# Side-chain edits in a minibinder against SRP19

The target was the signal recognition particle 19 kDa protein (SRP19) from Nitrososphaerota, an RNA-binding component of the machinery that directs nascent proteins to membranes.

Target sequence: MLKTRSRDYKVIWPVYFERRVSRGGGRRVPSKLALDNVTVDRIVKACRELGLEYEVFEGAYPSMWWRRTGYVVVKADGVKKEELIRRIASAMKKR

Starting binder, 68 residues: QINFENFDREDVEEFVRVARRQLRRMEAGERRNPSRDRYKLDQFKRALRANALRGSEEIRRALAEVLQ

Folding the sequences together gives this model.
């Protein structure tokens, strides 16, 4: 018996990838995958290279509320969030 | 427009959890130094009210509780 799933959207914040942010502050990748000065534009470019559908929104991550970085919502059917984050980080690093 | 019911519950819960933690930290700072930190706390609360995962009623309700 097959289960039908609605589409899953994952919120991807620039803070997830920032080298200078602690894990307690919001970083979600190991230091080896972390980057400096992550922006939604860089995340969008990675999404395009990976063939992911996305939309950009205004907003601030609460632990870094003074930086209105925005965020990216990614359609990630059946992909776990941690894996999506890793794929996006890897794509950004190859540049 | 993205349908709000498709947002992952984990994302909503993460945002609320981080907002509450940050609020608690800033309130503790205000108690130690009220004149210096009141402006930052007010600015933070304003940022949270203007900010949110777009269109999520769950986020709006949770932020209202956090901000009282």
């Amino acid at each position: 018996m097959l289960k039908t799933r609605s589409r899953d959207y994952k919120v991807i914040w620039p803070v997830y990838f920032e080298r200078r942010v602690s894990r307690g502050g919001g970083r979600r990748v190991p230091s080896k995958l972390a980057l400096d000065n992550v922006t939604v534009d860089r995340i969008v470019k990675a999404c395009r290279e990976l063939g992911l559908e996305y939309e950009v929104f205004e907003g601030a991550y609460p632990s870094m509320w003074w930086r209105r970085t925005g965020y990216v919502v990614v359609k990630a059917d059946g992909v776990k969030k941690e894996e999506l984050i890793r794929r996006i980080a890897s794509a950004m690093k190859k540049r | 427009q993205i349908n709000f019911e498709n947002f992952d519950r984990e994302d909503v819960e993460e945002f609320v959890r981080v907002a509450r933690r940050q609020l608690r930290r800033m309130e503790a700072g205000e108690r130690r130094n009220p004149s210096r930190d009141r402006y930052k706390l007010d600015q933070f609360k304003r940022a949270l009210r203007a900010n949110a995962l777009r269109g999520s009623e769950e986020i709006r309700r949770a932020l209202a509780e956090v901000l009282q």

The site on the target spanned a strand surface around Tyr9, Val11, Phe57 and Val73, a basic patch including Lys10, Arg28 and Lys81, and a loop bearing Tyr61, Pro62 and Trp65. All structures and outcomes were computed, and none was measured. Each mutant was compared with the parent sequence, meaning the best binder up to that point. Edits always refer to binder residues.

## p.Val18Ala

This edit in helix 1 was predicted to stabilize the complex. Val18 had touched the target's Tyr61, Pro62 and Ser63, and alanine kept the first two. The binder settled slightly differently, with its Ile2 and Asn3 finding new partners while its Leu48 left target Pro62. Removing two methyl groups may have allowed a better overall fit. The mutant became the parent sequence.

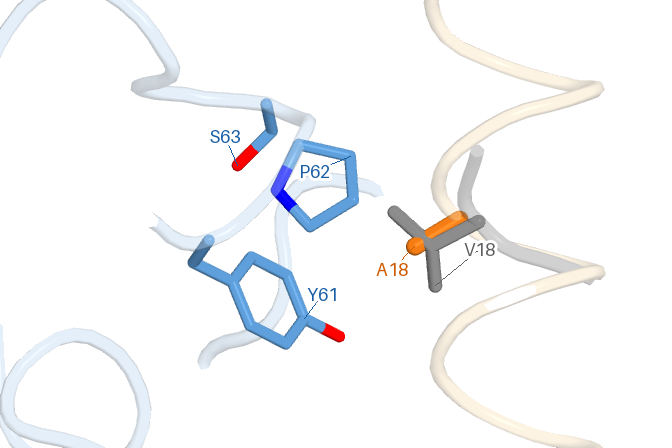
The p.Val18Ala edit beside target Tyr61, Pro62 and Ser63, with the old side chain gray, the new one orange and target residues blue. These views use one predicted model apiece and draw its polar contacts as dashes; the discussion ignores those that don't recur across predictions.

## p.Ala18Val + p.Ala19Ser

Predicted affinity was essentially unchanged by these helix 1 edits, and the parent sequence stayed. Valine regained target Ser63, and Ser19 met target Pro62 as alanine had. Since valine returned without evident cost in this pairing, the preference for Ala18 appeared to depend on context.

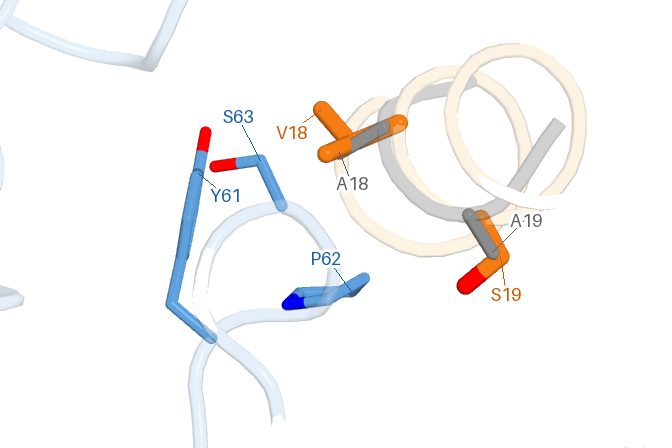
Edits p.Ala18Val and p.Ala19Ser near target Tyr61, Pro62 and Ser63.

## p.Asp11Arg + p.Phe44Ala

The pair was predicted to destabilize the complex severely and was dropped. The mutant could not be placed reliably on the target. In the parent sequence, Asp11 of helix 1 had hydrogen-bonded to the backbone of target Val11 and formed a salt bridge with Lys81, while Phe44 of helix 2 lay against target Trp65. Either the charge reversal or the missing ring could have been responsible.

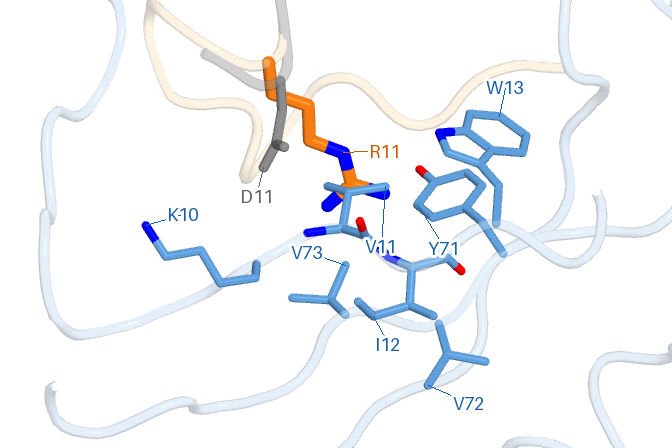
The p.Asp11Arg edit laid onto the earlier pose, near target Lys10, Val11 and Trp13.

## p.Phe44Val + p.Glu57Asn

With these edits the modelled interface deteriorated sharply, so neither was kept. Val44 still reached target Trp65, and position 57, in helix 3, made no lasting contact in either form. The contacts did not explain the loss, although a small, β-branched valine may have supported helix 2 less well than phenylalanine.

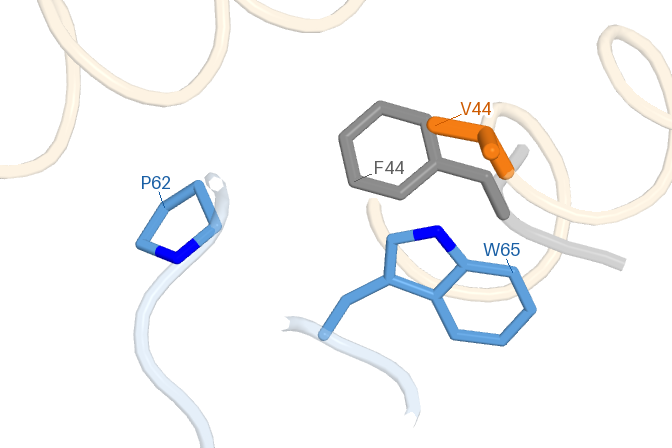
The p.Phe44Val edit beside target Pro62 and Trp65.

## p.Asn6Leu + p.Ala47Trp

Predicted affinity rose with this pair. In the binder's N-terminal loop, Asn6 had touched only target Val73, whereas leucine also reached Leu2, Thr4, Tyr9 and Phe57. In helix 2, Ala47 had sat clear of the target, but tryptophan lay against its Ala60, Pro62 and Trp65. Both edits probably buried more nonpolar surface, though their shares could not be separated. Both entered the parent sequence.

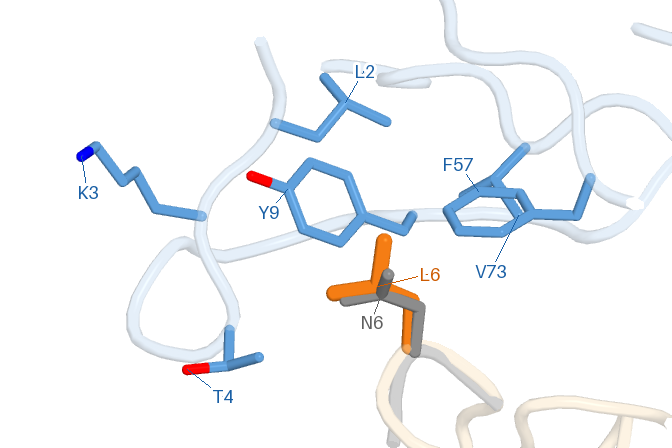
The p.Asn6Leu edit among target Leu2, Thr4, Tyr9, Phe57 and Val73.

## p.Glu10Val + p.Phe15Trp + p.Ala19His

These helix 1 edits caused a large fall in predicted affinity and were discarded. The binder docked differently. Phe15 had rested against target Trp13 and Pro62, but tryptophan only grazed Gly24, and His19 lost alanine's contact with target Pro62. Val10 met target Arg28, where glutamate had brushed Lys10 and Lys81. Two larger rings may have overcrowded the target's Pro62 loop.

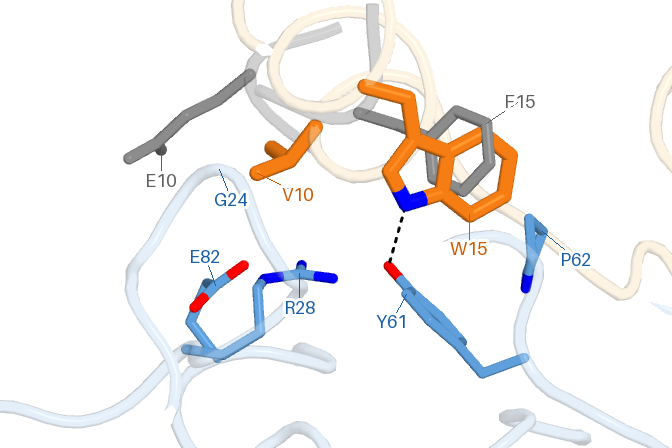
Edits p.Phe15Trp and p.Glu10Val, with the old binder laid onto the new pose, near target Gly24, Arg28 and Pro62.

## p.Arg17Glu

This charge reversal in helix 1 left the modelled interface about as good as before and was not adopted. Neither side chain engaged the target consistently, which probably explained the tolerance.

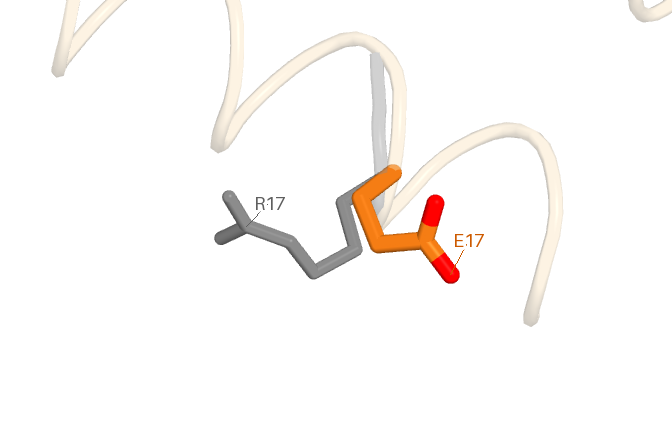
The p.Arg17Glu edit, with no target residue close enough to draw.

## p.Leu6Phe + p.Glu14Arg + p.Gln22Asn

The combination was predicted to destabilize the complex and was set aside. Glu14, in helix 1, had hydrogen-bonded to target Tyr16 and Tyr61 and formed salt bridges with Arg28 and Lys81. Arginine lost these bonds and put a positive charge beside target Arg28, a likely source of repulsion. Phe6 missed target Leu2 and Thr4. Further along helix 1, Asn22 traded glutamine's contacts with target Pro62, Ser63 and Trp65 for a hydrogen bond to the Pro62 backbone.

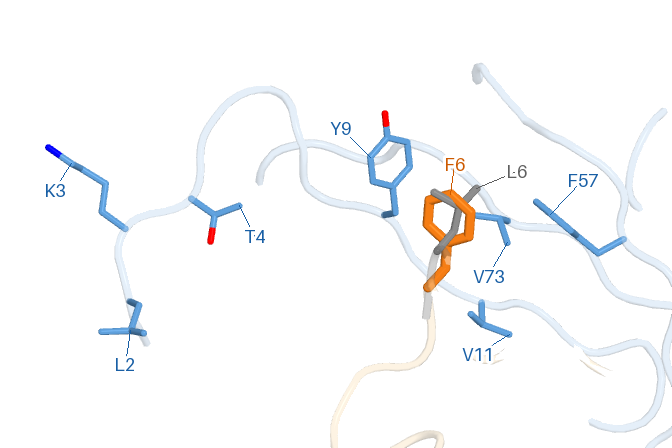
The p.Leu6Phe edit near target Tyr9, Phe57 and Val73.

## p.Asp8Thr + p.Glu14Arg + p.Phe15Leu

Predicted affinity fell steeply, and the parent sequence was retained. Threonine in the N-terminal loop lost Asp8's salt bridge to target Lys10, and Arg14 again faced target Arg28. Leu15 kept target Trp13 and Pro62 and added Tyr61. Removing two carboxylates from a basic surface was a plausible cause, though leucine may have contributed.

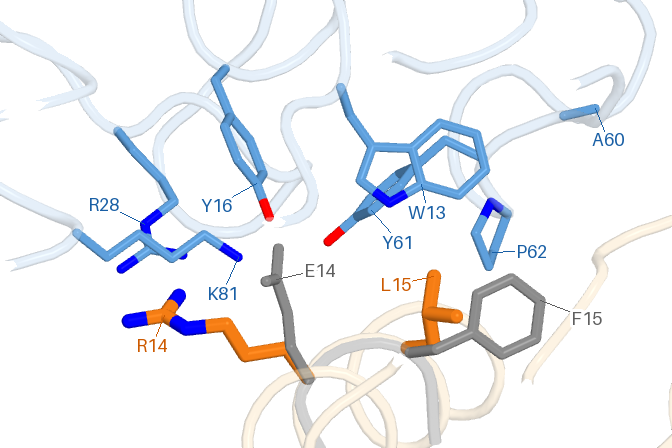
Edits p.Glu14Arg and p.Phe15Leu near target Trp13, Tyr16, Arg28, Tyr61 and Lys81.

## p.Gln22Tyr + p.Phe44Ile

The modelled interface deteriorated greatly, and the mutant was rejected. Gln22 and Phe44 had both met target Trp65, from separate helices. The binder now took another orientation in which neither replacement held a contact, suggesting that the new shapes fitted poorly around that tryptophan.

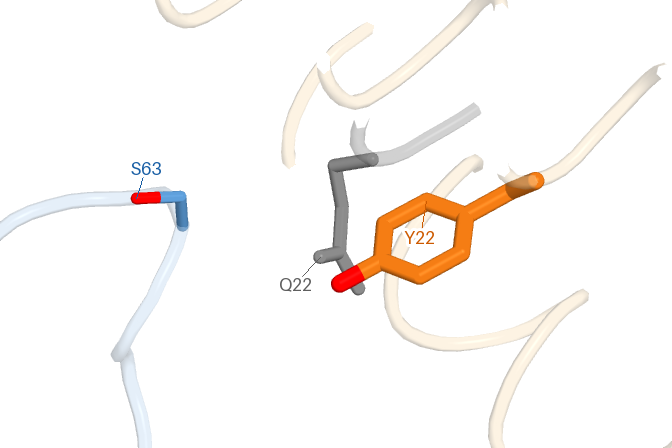
The p.Gln22Tyr edit, with the old binder laid onto the new pose, near target Ser63.

## p.Leu6Met + p.Phe7Tyr + p.Asp8Leu

These N-terminal loop edits lowered predicted affinity and were not kept. The binder moved somewhat, and Met6 held none of leucine's contacts. Tyr7 kept phenylalanine's contacts with target Val11 and Tyr71 and hydrogen-bonded to the latter, but left Trp13. Leu8 touched target Tyr9 instead of pairing with Lys10. The new hydrogen bond apparently could not offset the lost packing and salt bridge.

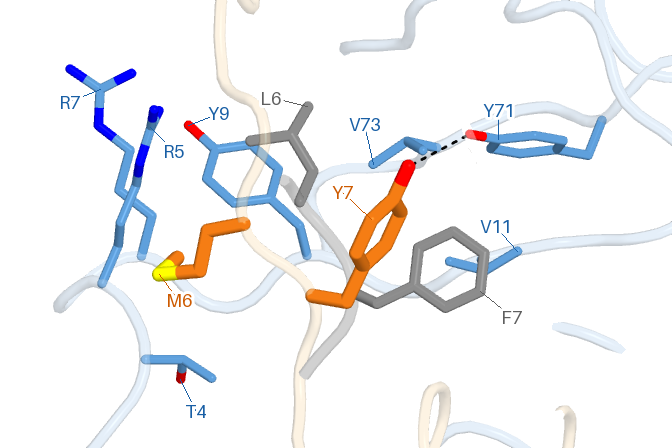
Edits p.Leu6Met and p.Phe7Tyr near target Tyr9, Val11, Tyr71 and Val73.

## p.Glu14Leu + p.Phe15Leu + p.Ala18Trp

A large destabilization was predicted for this helix 1 mutant, which went no further. In a new binding arrangement, Leu14 lay by target Gly24 and Gly25, stripped of glutamate's polar bonds. Leu15 left target Trp13, and Trp18 touched Ser63 in place of Tyr61 and Pro62. Lost anchoring at position 14 and added bulk at 18 could each have displaced the helix.

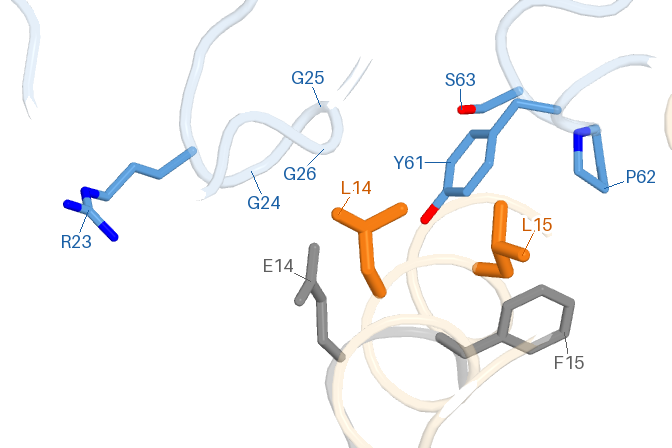
Edits p.Glu14Leu and p.Phe15Leu, with the old binder laid onto the new pose, near target Gly24, Gly25, Tyr61 and Pro62.

## p.Phe7Ile + p.Arg21Asp + p.Phe44Arg

Predicted affinity dropped far below that of the parent sequence, which was kept. The binder slid, and Ile7 retained target Val11 and gained a backbone hydrogen bond with target Arg7, but lost Trp13 and Tyr71. The short Asp21, in helix 1, lost arginine's hydrogen bond to the backbone of target Gly24. Arg44 still touched target Trp65, but may have fitted less well than a nonpolar ring.

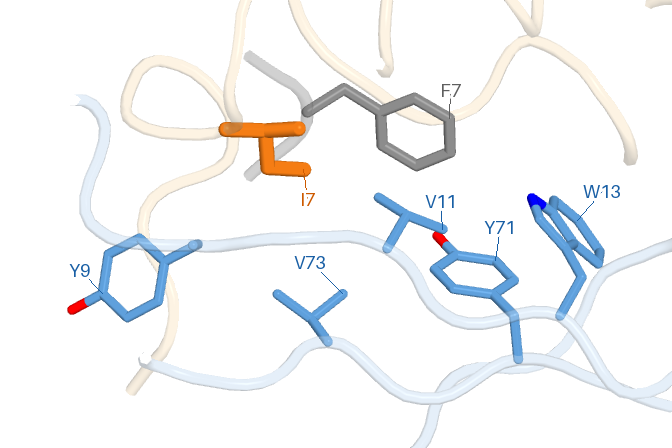
The p.Phe7Ile edit near target Val11, Trp13 and Tyr71.

## p.Asp11Ile + p.Glu14Ile + p.Arg21Tyr

Here the modelled interface deteriorated markedly, and all three edits were dropped. Both isoleucines touched target Val11, but neither could reproduce the carboxylates' hydrogen bonds or salt bridges. Tyr21 stayed beside target Gly24 without bonding to it. Nonpolar contact seemed a poor substitute for this network, even though binder Glu10 now paired with target Lys81.

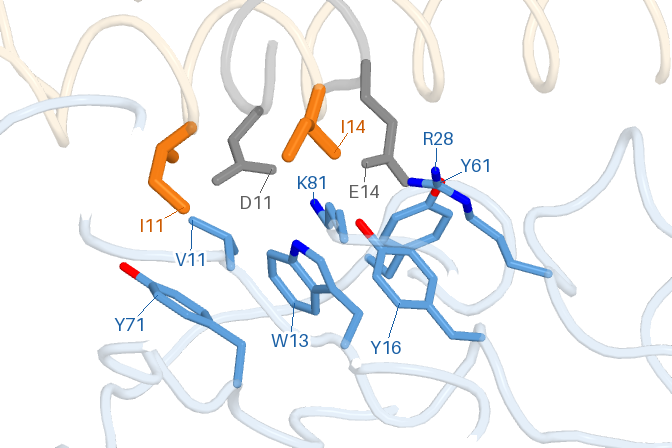
Edits p.Glu14Ile and p.Asp11Ile near target Val11, Tyr16, Arg28, Tyr61 and Lys81.

## p.Phe15Leu + p.Ala18Val + p.Met26Tyr

This helix 1 set was predicted to destabilize the complex strongly and was not retained. Leu15 added target Tyr61, Val18 added Ser63, and Tyr26 hydrogen-bonded to Trp65, against which methionine had rested. These local contacts did not account for the result. Farther away, binder Leu6 lost target Leu2 and Thr4, perhaps reflecting a poorer overall fit.

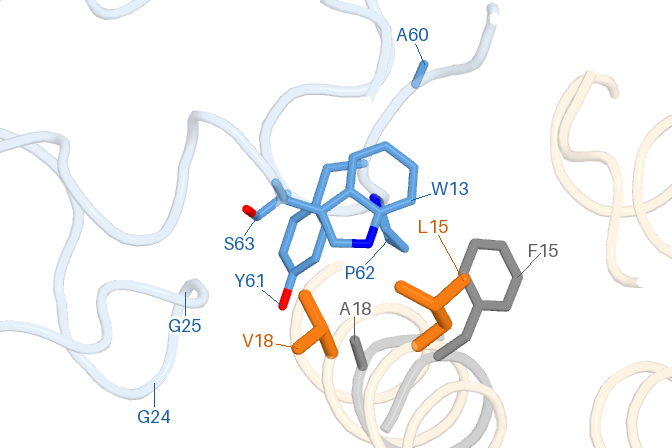
Edits p.Ala18Val and p.Phe15Leu near target Trp13, Tyr61, Pro62 and Ser63.

## p.Glu14Leu + p.Gln22Asn

Predicted affinity fell substantially, leaving the parent sequence in place. Leu14 touched target Arg28 and made a backbone hydrogen bond with Tyr61, but had no charge with which to form glutamate's salt bridges. Asn22 again bonded to the backbone of target Pro62 and lost Trp65. Binder Glu10 paired with target Arg28, apparently without making up the difference.

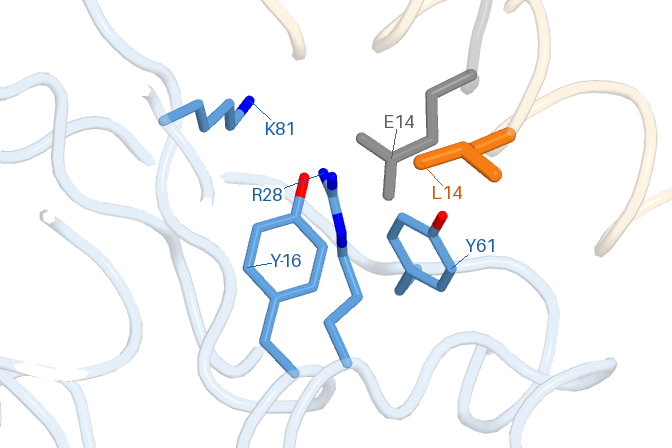
The p.Glu14Leu edit among target Tyr16, Arg28, Tyr61 and Lys81.

## p.Gly29Ala + p.Asp37Asn + p.Ser56Thr

The modelled interface improved, and this mutant became the parent sequence. The three positions, in helix 1, helix 2 and a loop respectively, made no persistent target contact before or after. Elsewhere, binder Glu10 gained a salt bridge to target Arg28 while nearing the like-charged Glu82, and binder Phe7 left target Trp13. The contacts gave no clear explanation. Alanine favors helices more than glycine does, so an effect on the binder's own fold was possible.

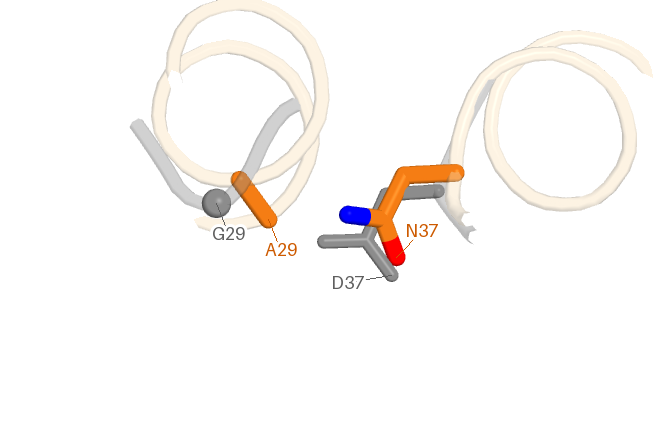
Edits p.Gly29Ala and p.Asp37Asn, with no target residue close enough to draw.

## The final binder and the target's preferences

The best design carried p.Asn6Leu + p.Val18Ala + p.Gly29Ala + p.Asp37Asn + p.Ala47Trp + p.Ser56Thr. Its interface was modelled with confidence, and its predicted affinity was far above that of the starting binder.

Final sequence: QINFELFDREDVEEFVRAARRQLRRMEAAERRNPSRNRYKLDQFKRWLRANALRGTEEIRRALAEVLQ

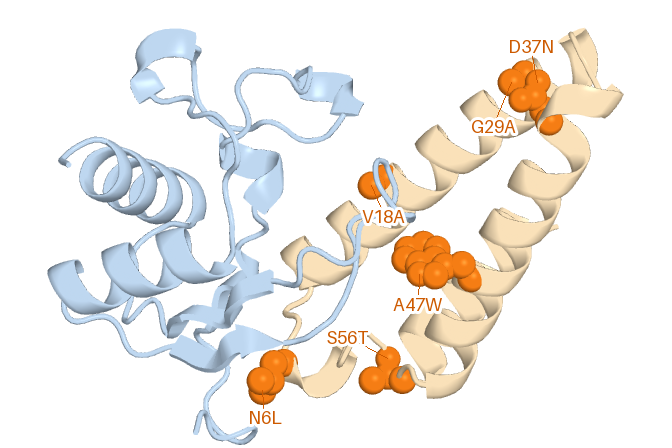
The final complex, with the target pale blue, the binder pale orange and side chains that differ from the start as orange spheres.

Most edits were made in groups, so preferences at individual positions remained inferences. On the target's strand surface, the predictions favored nonpolar side chains: binder Leu6 against target Tyr9, Phe57 and Val73, and binder Phe7 against target Val11 and Tyr71.

At the basic patch they favored carboxylates. Binder Asp8, Glu10, Asp11 and Glu14 together paired with target Lys10, Arg28 and Lys81, and the last two of these acids also accepted hydrogen bonds. Every mutant with a positive or nonpolar residue at 11 or 14 fared worse.

Around the target's Pro62 loop, the predictions favored Phe15 with small residues at binder positions 18 and 19, and Arg21 reaching the backbone of target Gly24. Binder Gln22, Met26, Phe44 and Trp47 enclosed target Trp65. The changes to avoid, on these predictions, were removing the acidic anchors, placing bulky rings at 18 or 19, and replacing Phe15, Gln22 or Phe44, even with side chains that still reached the target.